The target is an IPExxxVDY family protein from Candidatus Ornithobacterium hominis, possibly a single domain of it. The site is a helical stretch and the loop that follows it.

Target sequence: MSILLLDEIEEDEFLYYGIKFKTYPEYKLIYKINQALNFSFCREEDLDVRSNQEIFCYSVYTMNISFEEMKVYLIKNKSHNKKIYIENSLFSHINTSNFLFQRFKNFNYILKLDINLTQPHQIPLSLQSAGLAITVQEIDLLENEKKRLVL

The starting design is a 73-residue minibinder: NAKEEAEKALKRLEKVFKKAGKDPDKNINLIFRVLPPSEDIKDEKEKEAAYKERKEVYEDIAKDAEEKLKKRQ

The two are predicted to dock like this:
Amino acid sequence: MSILLLDEIEEDEFLYYGIKFKTYPEYKLIYKINQALNFSFCREEDLDVRSNQEIFCYSVYTMNISFEEMKVYLIKNKSHNKKIYIENSLFSHINTSNFLFQRFKNFNYILKLDINLTQPHQIPLSLQSAGLAITVQEIDLLENEKKRLVL
Amino acid sequence: NAKEEAEKALKRLEKVFKKAGKDPDKNINLIFRVLPPSEDIKDEKEKEAAYKERKEVYEDIAKDAEEKLKKRQ
Repeated sequence: MSILLLDEIEEDEFLYYGIKFKTYPEYKLIYKINQALNFSFCREEDLDVRSNQEIFCYSVYTMNISFEEMKVYLIKNKSHNKKIYIENSLFSHINTSNFLFQRFKNFNYILKLDINLTQPHQIPLSLQSAGLAITVQEIDLLENEKKRLVL
Repeated sequence: NAKEEAEKALKRLEKVFKKAGKDPDKNINLIFRVLPPSEDIKDEKEKEAAYKERKEVYEDIAKDAEEKLKKRQ
């Protein structure tokens, strides 16, 4: 008789960093990162987070690391500005934005990378040494926060 | 129209990359990679807004590259 593992034990296979970049338009920041470091971040479909009556969309950039075929994610921590229409109300056309991670609102981007990369800490160090990042700090996400970053 | 204006700005950017001694195709592809996906825009107002945004991106990057080129001298 064999014992089957009924649940896959979810272990933390990722490192997460909060990064405060210098203020640039989003496209210019990512273009500068790719050019300065020979990175290949590419814009993907937005990360959508549903909250009650609203959907908040966050920009996602990914790159593949050569030879390792593992993705690195750079995710904007502040949602796009969105007009929220409240039906038959005095507060029509309220514009709001939200943070993907309120605990980390002092960072404008979140970096997610696979812990099994050859030198995983070198990526955030490179971002800092290129002079584009003001602050780079490893962060610990709660389990419910990590679930937002699936995909 | 907005498409023609974006194409003009892209051609200007291409010339600036050539003057800077950079491969224009490689650098233009780096810009395309960081722009939002827009191939399936069917609404004409959204399509026009997307071309206006692209024009602004191309002009901004061209200005930065021209400024760097002047400083090299």

The target's helix presents Tyr27, Lys28, Ile30, Tyr31, Lys32, Asn34 and Gln35, and its loop runs from Asn38 to Arg43. The binder meets them with its second and third helices. All effects here are computational: structures and outcomes alike come from prediction, not from an assay. Each variant is compared with the parent, the best design so far, and changes always refer to the binder.

The first variant is p.Leu35Lys/p.Pro36Thr, in a binder loop. Leu35 grazes target Tyr27 and Arg43, and Pro36 grazes Arg43. The change is predicted to hurt binding. Neither new residue holds a contact, and the pose shifts. New hydrogen bonds form elsewhere, but binder Arg33 loses its backbone bond to target Arg43 and binder Leu30 leaves target Tyr31. The loop may help position the second helix.

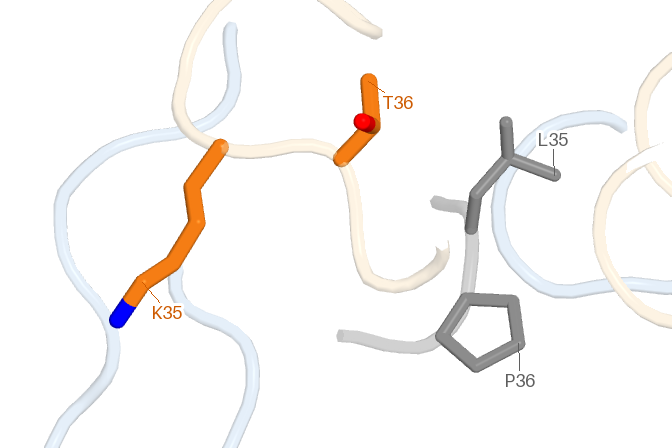
The p.Leu35Lys/p.Pro36Thr positions, with the parent laid onto the new pose and no target residue near enough to draw; close-ups show old side chains gray, new ones orange and target residues blue. These views use one predicted model apiece and draw its polar contacts as dashes; a bond that most other predictions lack is treated as absent in the text.

In p.Ile31Leu/p.Ile61Val, both original isoleucines rest against target Tyr31, and Ile61 also meets Tyr27. The pair is predicted to have no real effect on binding. Leu31 reaches both tyrosines while Val61 only brushes Tyr27, so a gain may offset a loss. Binder Asn27 gives up its hydrogen bonds, with no evident net cost. The parent stays.

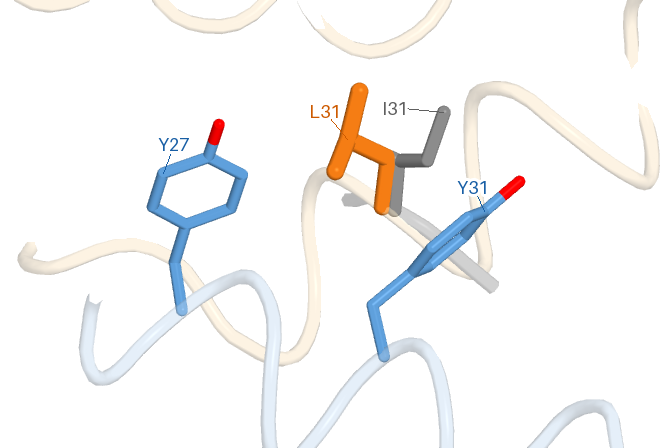
The p.Ile31Leu change beside target Tyr27 and Tyr31.

Next is p.Val57Tyr/p.Asp60Gln. Val57 lies against target Tyr27, while Asp60 hydrogen-bonds to that tyrosine and forms a salt bridge with target Lys28. The predicted call: far worse. The variant cannot be placed reliably on the target. Tyrosine may crowd the space valine fills, and glutamine has no charge for the salt bridge, but the two effects are not separated.

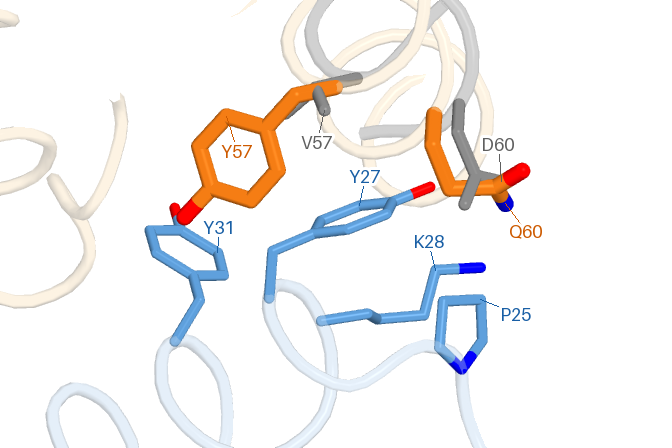
The p.Val57Tyr/p.Asp60Gln variant laid onto the parent's pose, near target Pro25, Tyr27, Lys28 and Tyr31.

Variant p.Leu35Asp alters only the leucine that skims target Tyr27 and Arg43. It gives a large predicted affinity loss. No dependable binding mode emerges. Although an acid might seem a good partner for Arg43, the leucine's nonpolar bulk probably matters more, beside the tyrosine or within the binder's own fold.

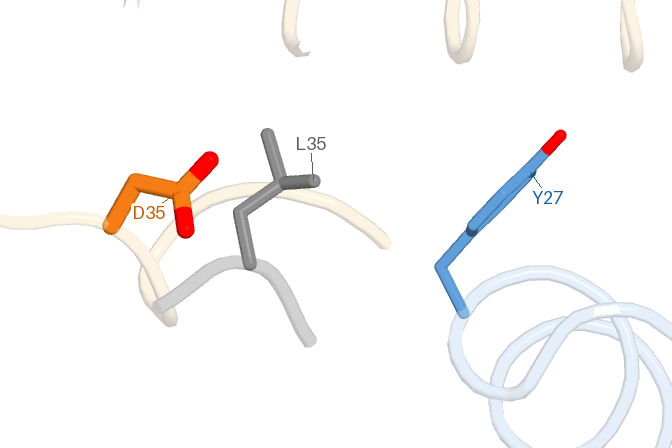
The p.Leu35Asp variant laid onto the parent's pose, beside target Tyr27.

With p.Ile31Asn, an amide replaces the isoleucine lying against target Tyr31. In silico, this should sharply lower affinity for the target. The binder's placement becomes uncertain. Asparagine is of similar size but polar and less suited to a helix, so it is probably a poor cover for an aromatic ring.

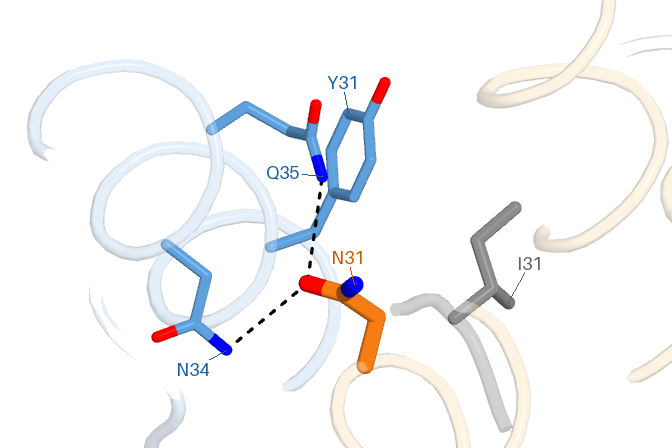
The p.Ile31Asn change with target Tyr31, Asn34 and Gln35.

Variant p.Leu35Arg puts a positive charge in place of the loop leucine at the edge of target Tyr27 and Arg43. The change is predicted to hurt binding badly. No convincing complex forms. Since aspartate fares just as poorly, losing the leucine is a likelier explanation than the sign of the charge.

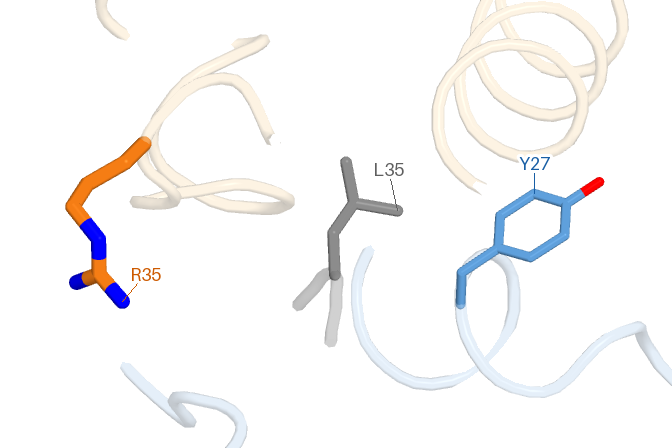
The p.Leu35Arg variant laid onto the parent's pose, beside target Tyr27.

In p.Asp60Pro, the residue replaced is the acid that bonds to target Tyr27 and Lys28. The substitution is expected to weaken binding severely. The model settles on no trustworthy arrangement. Proline can make neither side-chain interaction and may also kink the third helix, so this does not measure the value of the charge alone.

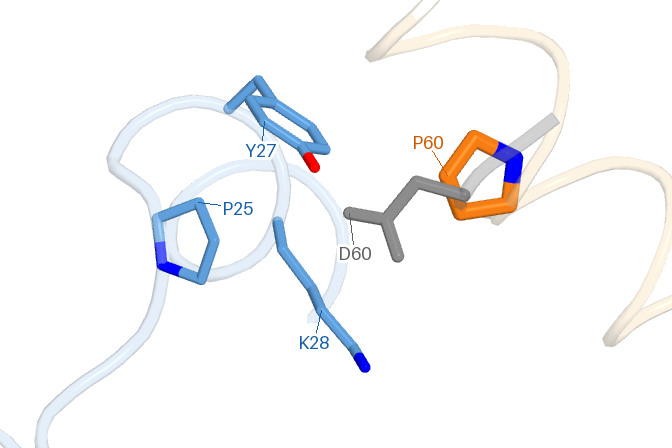
The p.Asp60Pro change with target Pro25, Tyr27 and Lys28.

Variant p.Asn27Lys replaces the binder asparagine that hydrogen-bonds to target Tyr31 and Gln35. The computed call: far worse. The binder has no well-defined position. Those bonds also vanish in the neutral p.Ile31Leu/p.Ile61Val, so the likelier trouble is lysine itself, a long, positive side chain near a target helix already bearing Lys28 and Lys32.

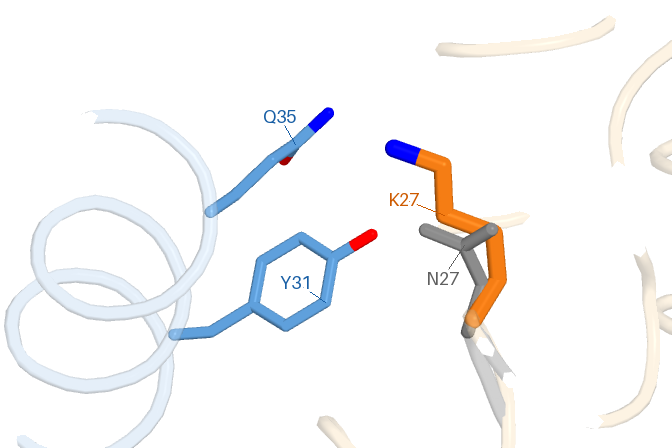
The p.Asn27Lys change with target Tyr31 and Gln35.

Variant p.Ala50Phe enlarges a third-helix residue that has no steady contact with the target. It gives a predicted affinity gain and becomes the parent. Phe50 makes no lasting contact either. Binder Leu35 now settles against target Tyr27, while binder Asn27 loses its hydrogen bonds and binder Ile61 leaves target Tyr31. The benefit seems indirect, perhaps from firmer packing within the binder.

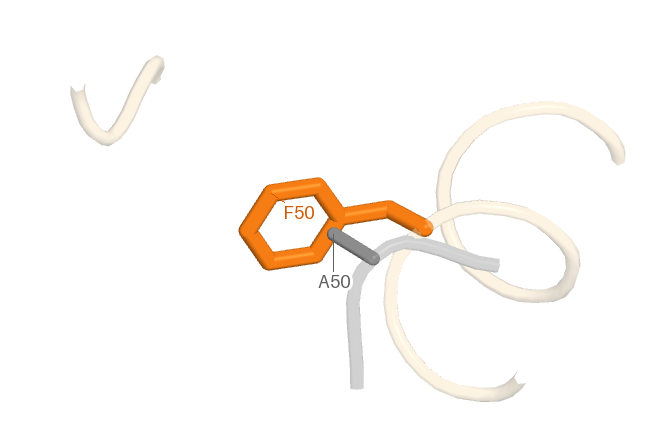
The p.Ala50Phe change, with no target residue near enough to draw.

With p.Ile31Met, the isoleucine against target Tyr31 gives way to another nonpolar residue. In silico, this should greatly lower affinity for the target. No reliable pose is found. Hydrophobicity alone appears insufficient: the branched isoleucine and leucine may fill this space in a way the longer, more flexible methionine cannot.

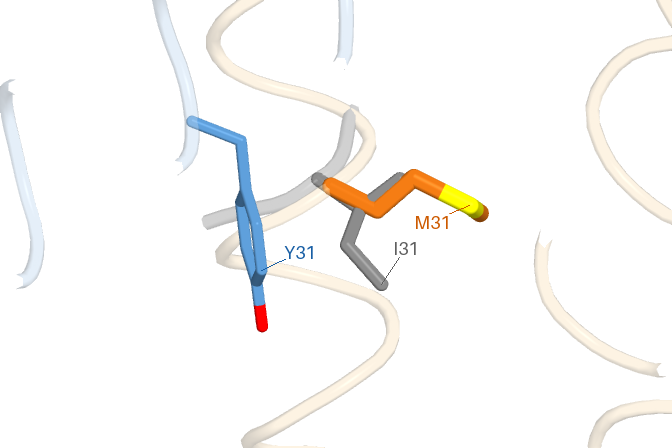
The p.Ile31Met change beside target Tyr31.

Variant p.Val34Ala shortens the second-helix residue that sits against target Tyr27 and Ile30. The change is predicted to help binding greatly, and is carried forward. Ala34 keeps both contacts. Binder Asn27 regains its hydrogen bond to target Tyr31 and nestles against the ring, and binder Leu30 reaches target Asn34. The smaller, helix-favoring alanine probably lets the whole helix seat more closely.

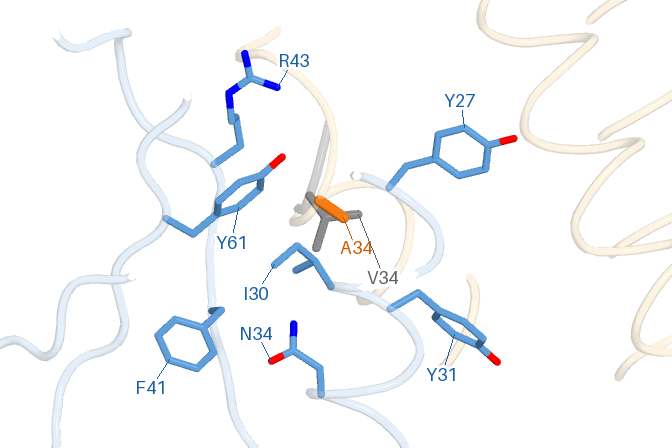
The p.Val34Ala change among target Tyr27, Ile30, Tyr31, Asn34, Phe41, Arg43 and Tyr61.

In p.Asp25Glu/p.Arg33Met, Asp25 has no steady target contact. Arg33 lies along target Ser40 and Cys42, hydrogen-bonds to the Ser40 backbone, and pairs its own backbone with that of Arg43. The pair is predicted to improve binding, and both changes enter the parent. Glu25 stays clear of the target, and Met33 keeps everything except the Ser40 hydrogen bond. An uncharged chain may suit a spot beside Cys42 and Arg43, but neither change is tested alone.

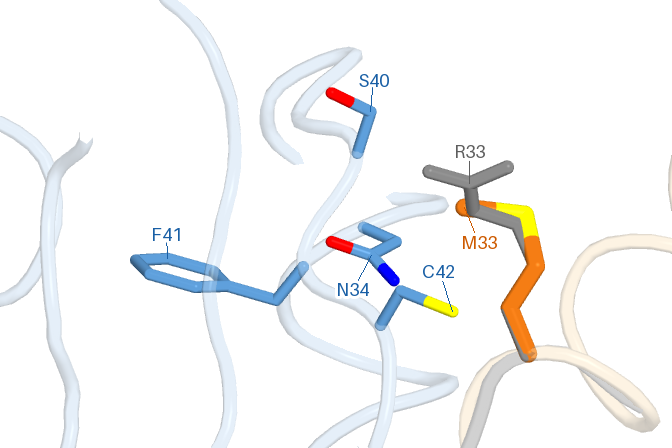
The p.Arg33Met change with target Asn34, Ser40, Phe41 and Cys42.

Variant p.Lys26Arg replaces a lysine that just reaches target Asn38. The predicted call: no difference. Arg26 forms a hydrogen bond with Asn38, but a bond at the rim probably gains little over bonding to water. The parent keeps its lysine.

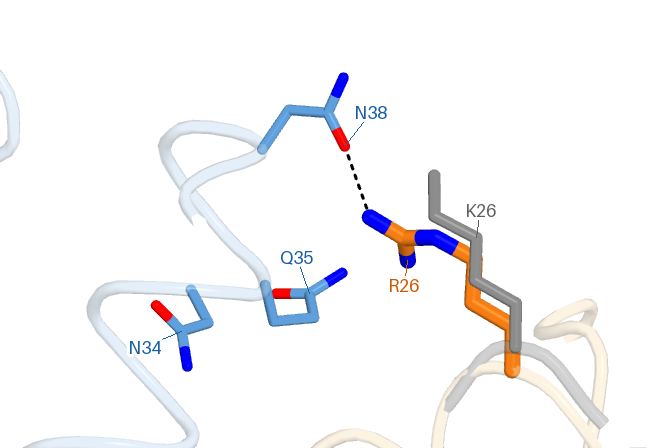
The p.Lys26Arg change with target Asn34, Gln35 and Asn38.

In p.Ile31Lys/p.Leu35Ala, the original residues cover target Tyr31 and Tyr27, respectively. The variant gives a large predicted affinity loss. It cannot be docked with any certainty. One change brings charge to a nonpolar contact and the other removes most of a side chain, and either could be responsible.

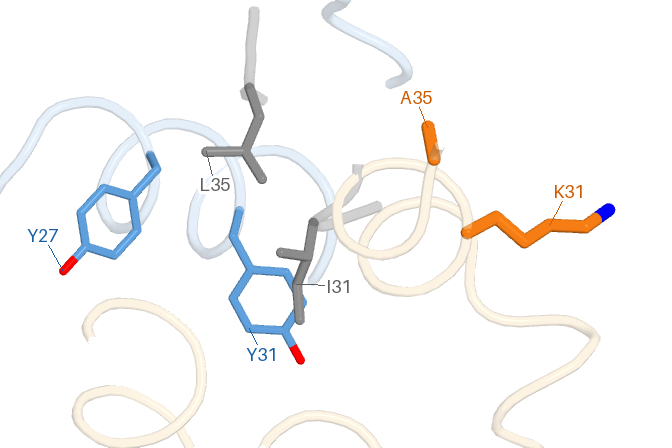
The p.Ile31Lys/p.Leu35Ala variant laid onto the parent's pose, with target Tyr27 and Tyr31.

Variant p.Leu10Arg/p.Glu53Phe alters the first and third helices, at positions with no regular hold on the target. In silico, it should lower affinity for the target. Phe53 now leans on target Tyr27, binder Ile61 moves from that ring to target Tyr31, and Arg10 makes no steady contact. These contacts do not explain the decline; arginine might disturb the binder's own packing.

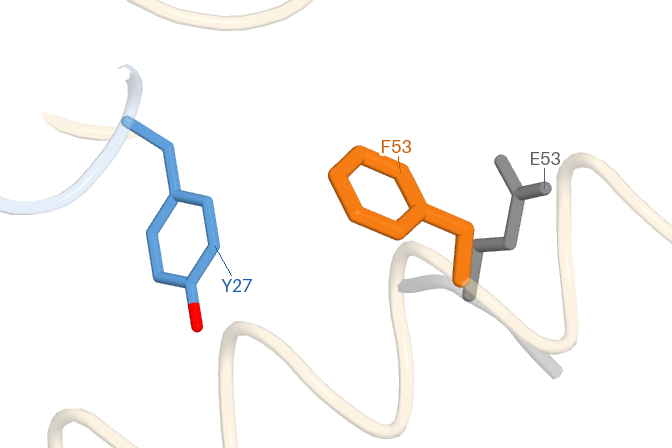
The p.Glu53Phe change of this pair, beside target Tyr27.

In p.Lys22Val/p.Leu30Ile, Lys22 only skirts target Tyr31 and Gln35, whereas Leu30 fits against target Tyr31, Asn34 and Gln35. The change is predicted to hurt binding severely. Val22 has no steady contact, and Ile30 keeps Tyr31 and Asn34 but loses Gln35. Isoleucine branches closer to the backbone and may fit this surface less well, though the valine could contribute too.

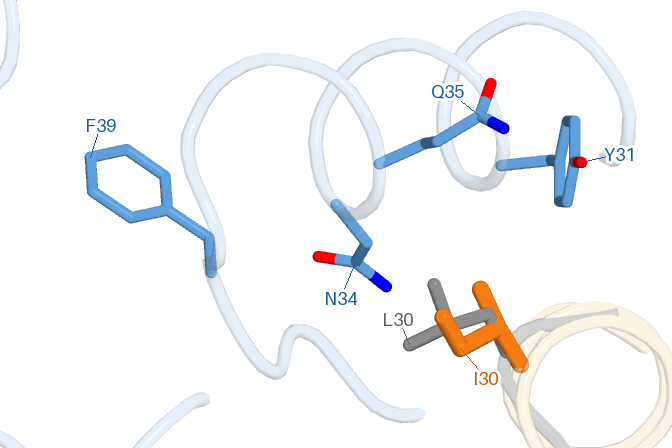
The p.Leu30Ile change with target Tyr31, Asn34, Gln35 and Phe39.

Variant p.Phe17Leu/p.Leu35Met involves one residue on each tyrosine: Phe17 rests on target Tyr31, and Leu35 on target Tyr27. The pair is expected to weaken binding. Both replacements only graze their rings. Binder Asn27 gains a hydrogen bond to target Gln35 and binder Ile61 reaches target Tyr31, but these apparently do not compensate for looser packing at the altered positions.

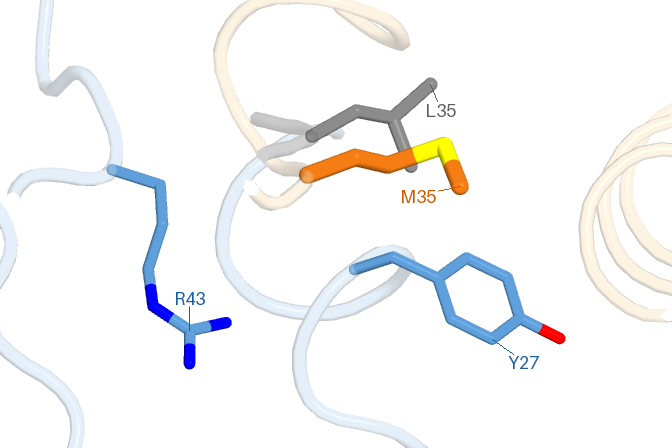
The p.Leu35Met change with target Tyr27 and Arg43.

Variant p.Glu53Phe changes only the glutamate, which has no steady target contact. The computed call: no difference, so the parent stands. Phe53 again lies against target Tyr27, a ring that may already be covered well enough. This points to p.Leu10Arg, alone or in combination, as the cause of the earlier pair's decline.

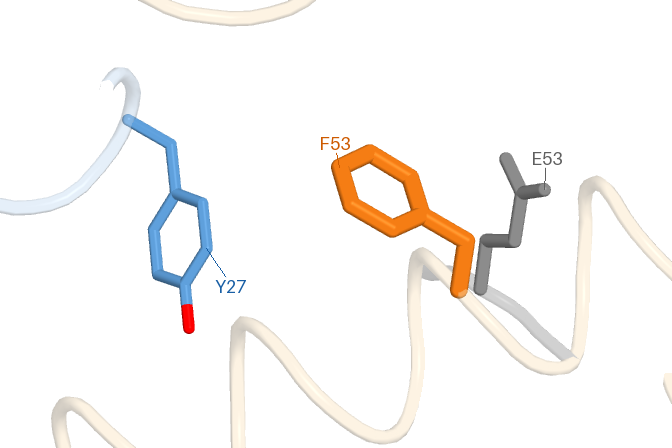
The lone p.Glu53Phe change beside target Tyr27.

Variant p.Lys22Thr shortens the loop lysine on the fringe of target Tyr31 and Gln35. It gives predicted affinity parity and is not kept. Thr22 holds no contact, binder Asn27 gains a hydrogen bond to target Gln35, and binder Phe17 slips off target Tyr31. The lysine seems dispensable, which makes p.Leu30Ile the stronger suspect in p.Lys22Val/p.Leu30Ile, although valine itself is never tested alone.

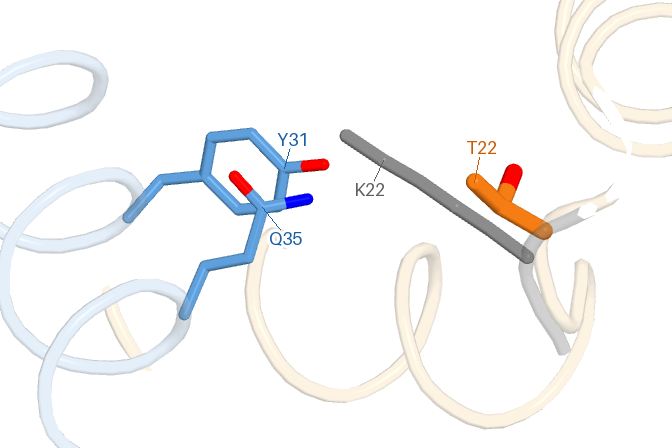
The p.Lys22Thr change with target Tyr31 and Gln35.

The best design overall carries p.Asp25Glu/p.Arg33Met/p.Val34Ala/p.Ala50Phe. It is predicted to bind far better than the start, and its interface is modelled with confidence.

Final sequence: NAKEEAEKALKRLEKVFKKAGKDPEKNINLIFMALPPSEDIKDEKEKEAFYKERKEVYEDIAKDAEEKLKKRQ

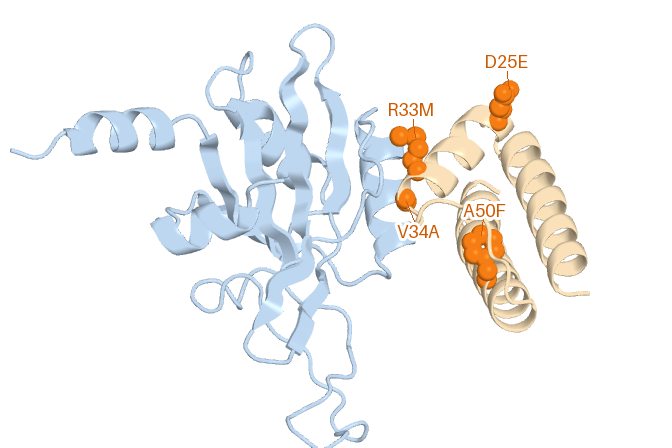
The final complex, with the target pale blue, the binder pale orange and side chains that differ from the start as orange spheres.

The predictions favor a binder that closely covers the target's Tyr27 and Tyr31. Around Tyr31, that means a branched aliphatic residue at binder position 31 (isoleucine, or leucine as tried alongside Val61), leucine at 30 and asparagine at 27, with Phe17 in a supporting role. Around Tyr27, it means leucine at binder position 35, compact nonpolar residues at 57 and 61, and above all alanine rather than valine at 34, where it also meets target Ile30.

Beyond the tyrosines, the favored design pairs binder Asp60 and Asp64 with target Lys28. Binder Met33 lies along target Ser40 and Cys42 and keeps the backbone hydrogen bond to Arg43, though its advantage is seen only together with Glu25. Phenylalanine at binder position 50 appears to help without touching the target.

The predictions disfavor charge at binder position 35, asparagine or methionine at 31, lysine at 27 and proline at 60. Tyr57, Gln60, Lys31, Ile30 and Arg10 are also suspect in the binder, although each appears only in a pair. Extra contacts from binder positions 26 and 53 bring no predicted benefit, so a close fit on the target's helix seems to count for more than additions at the rim.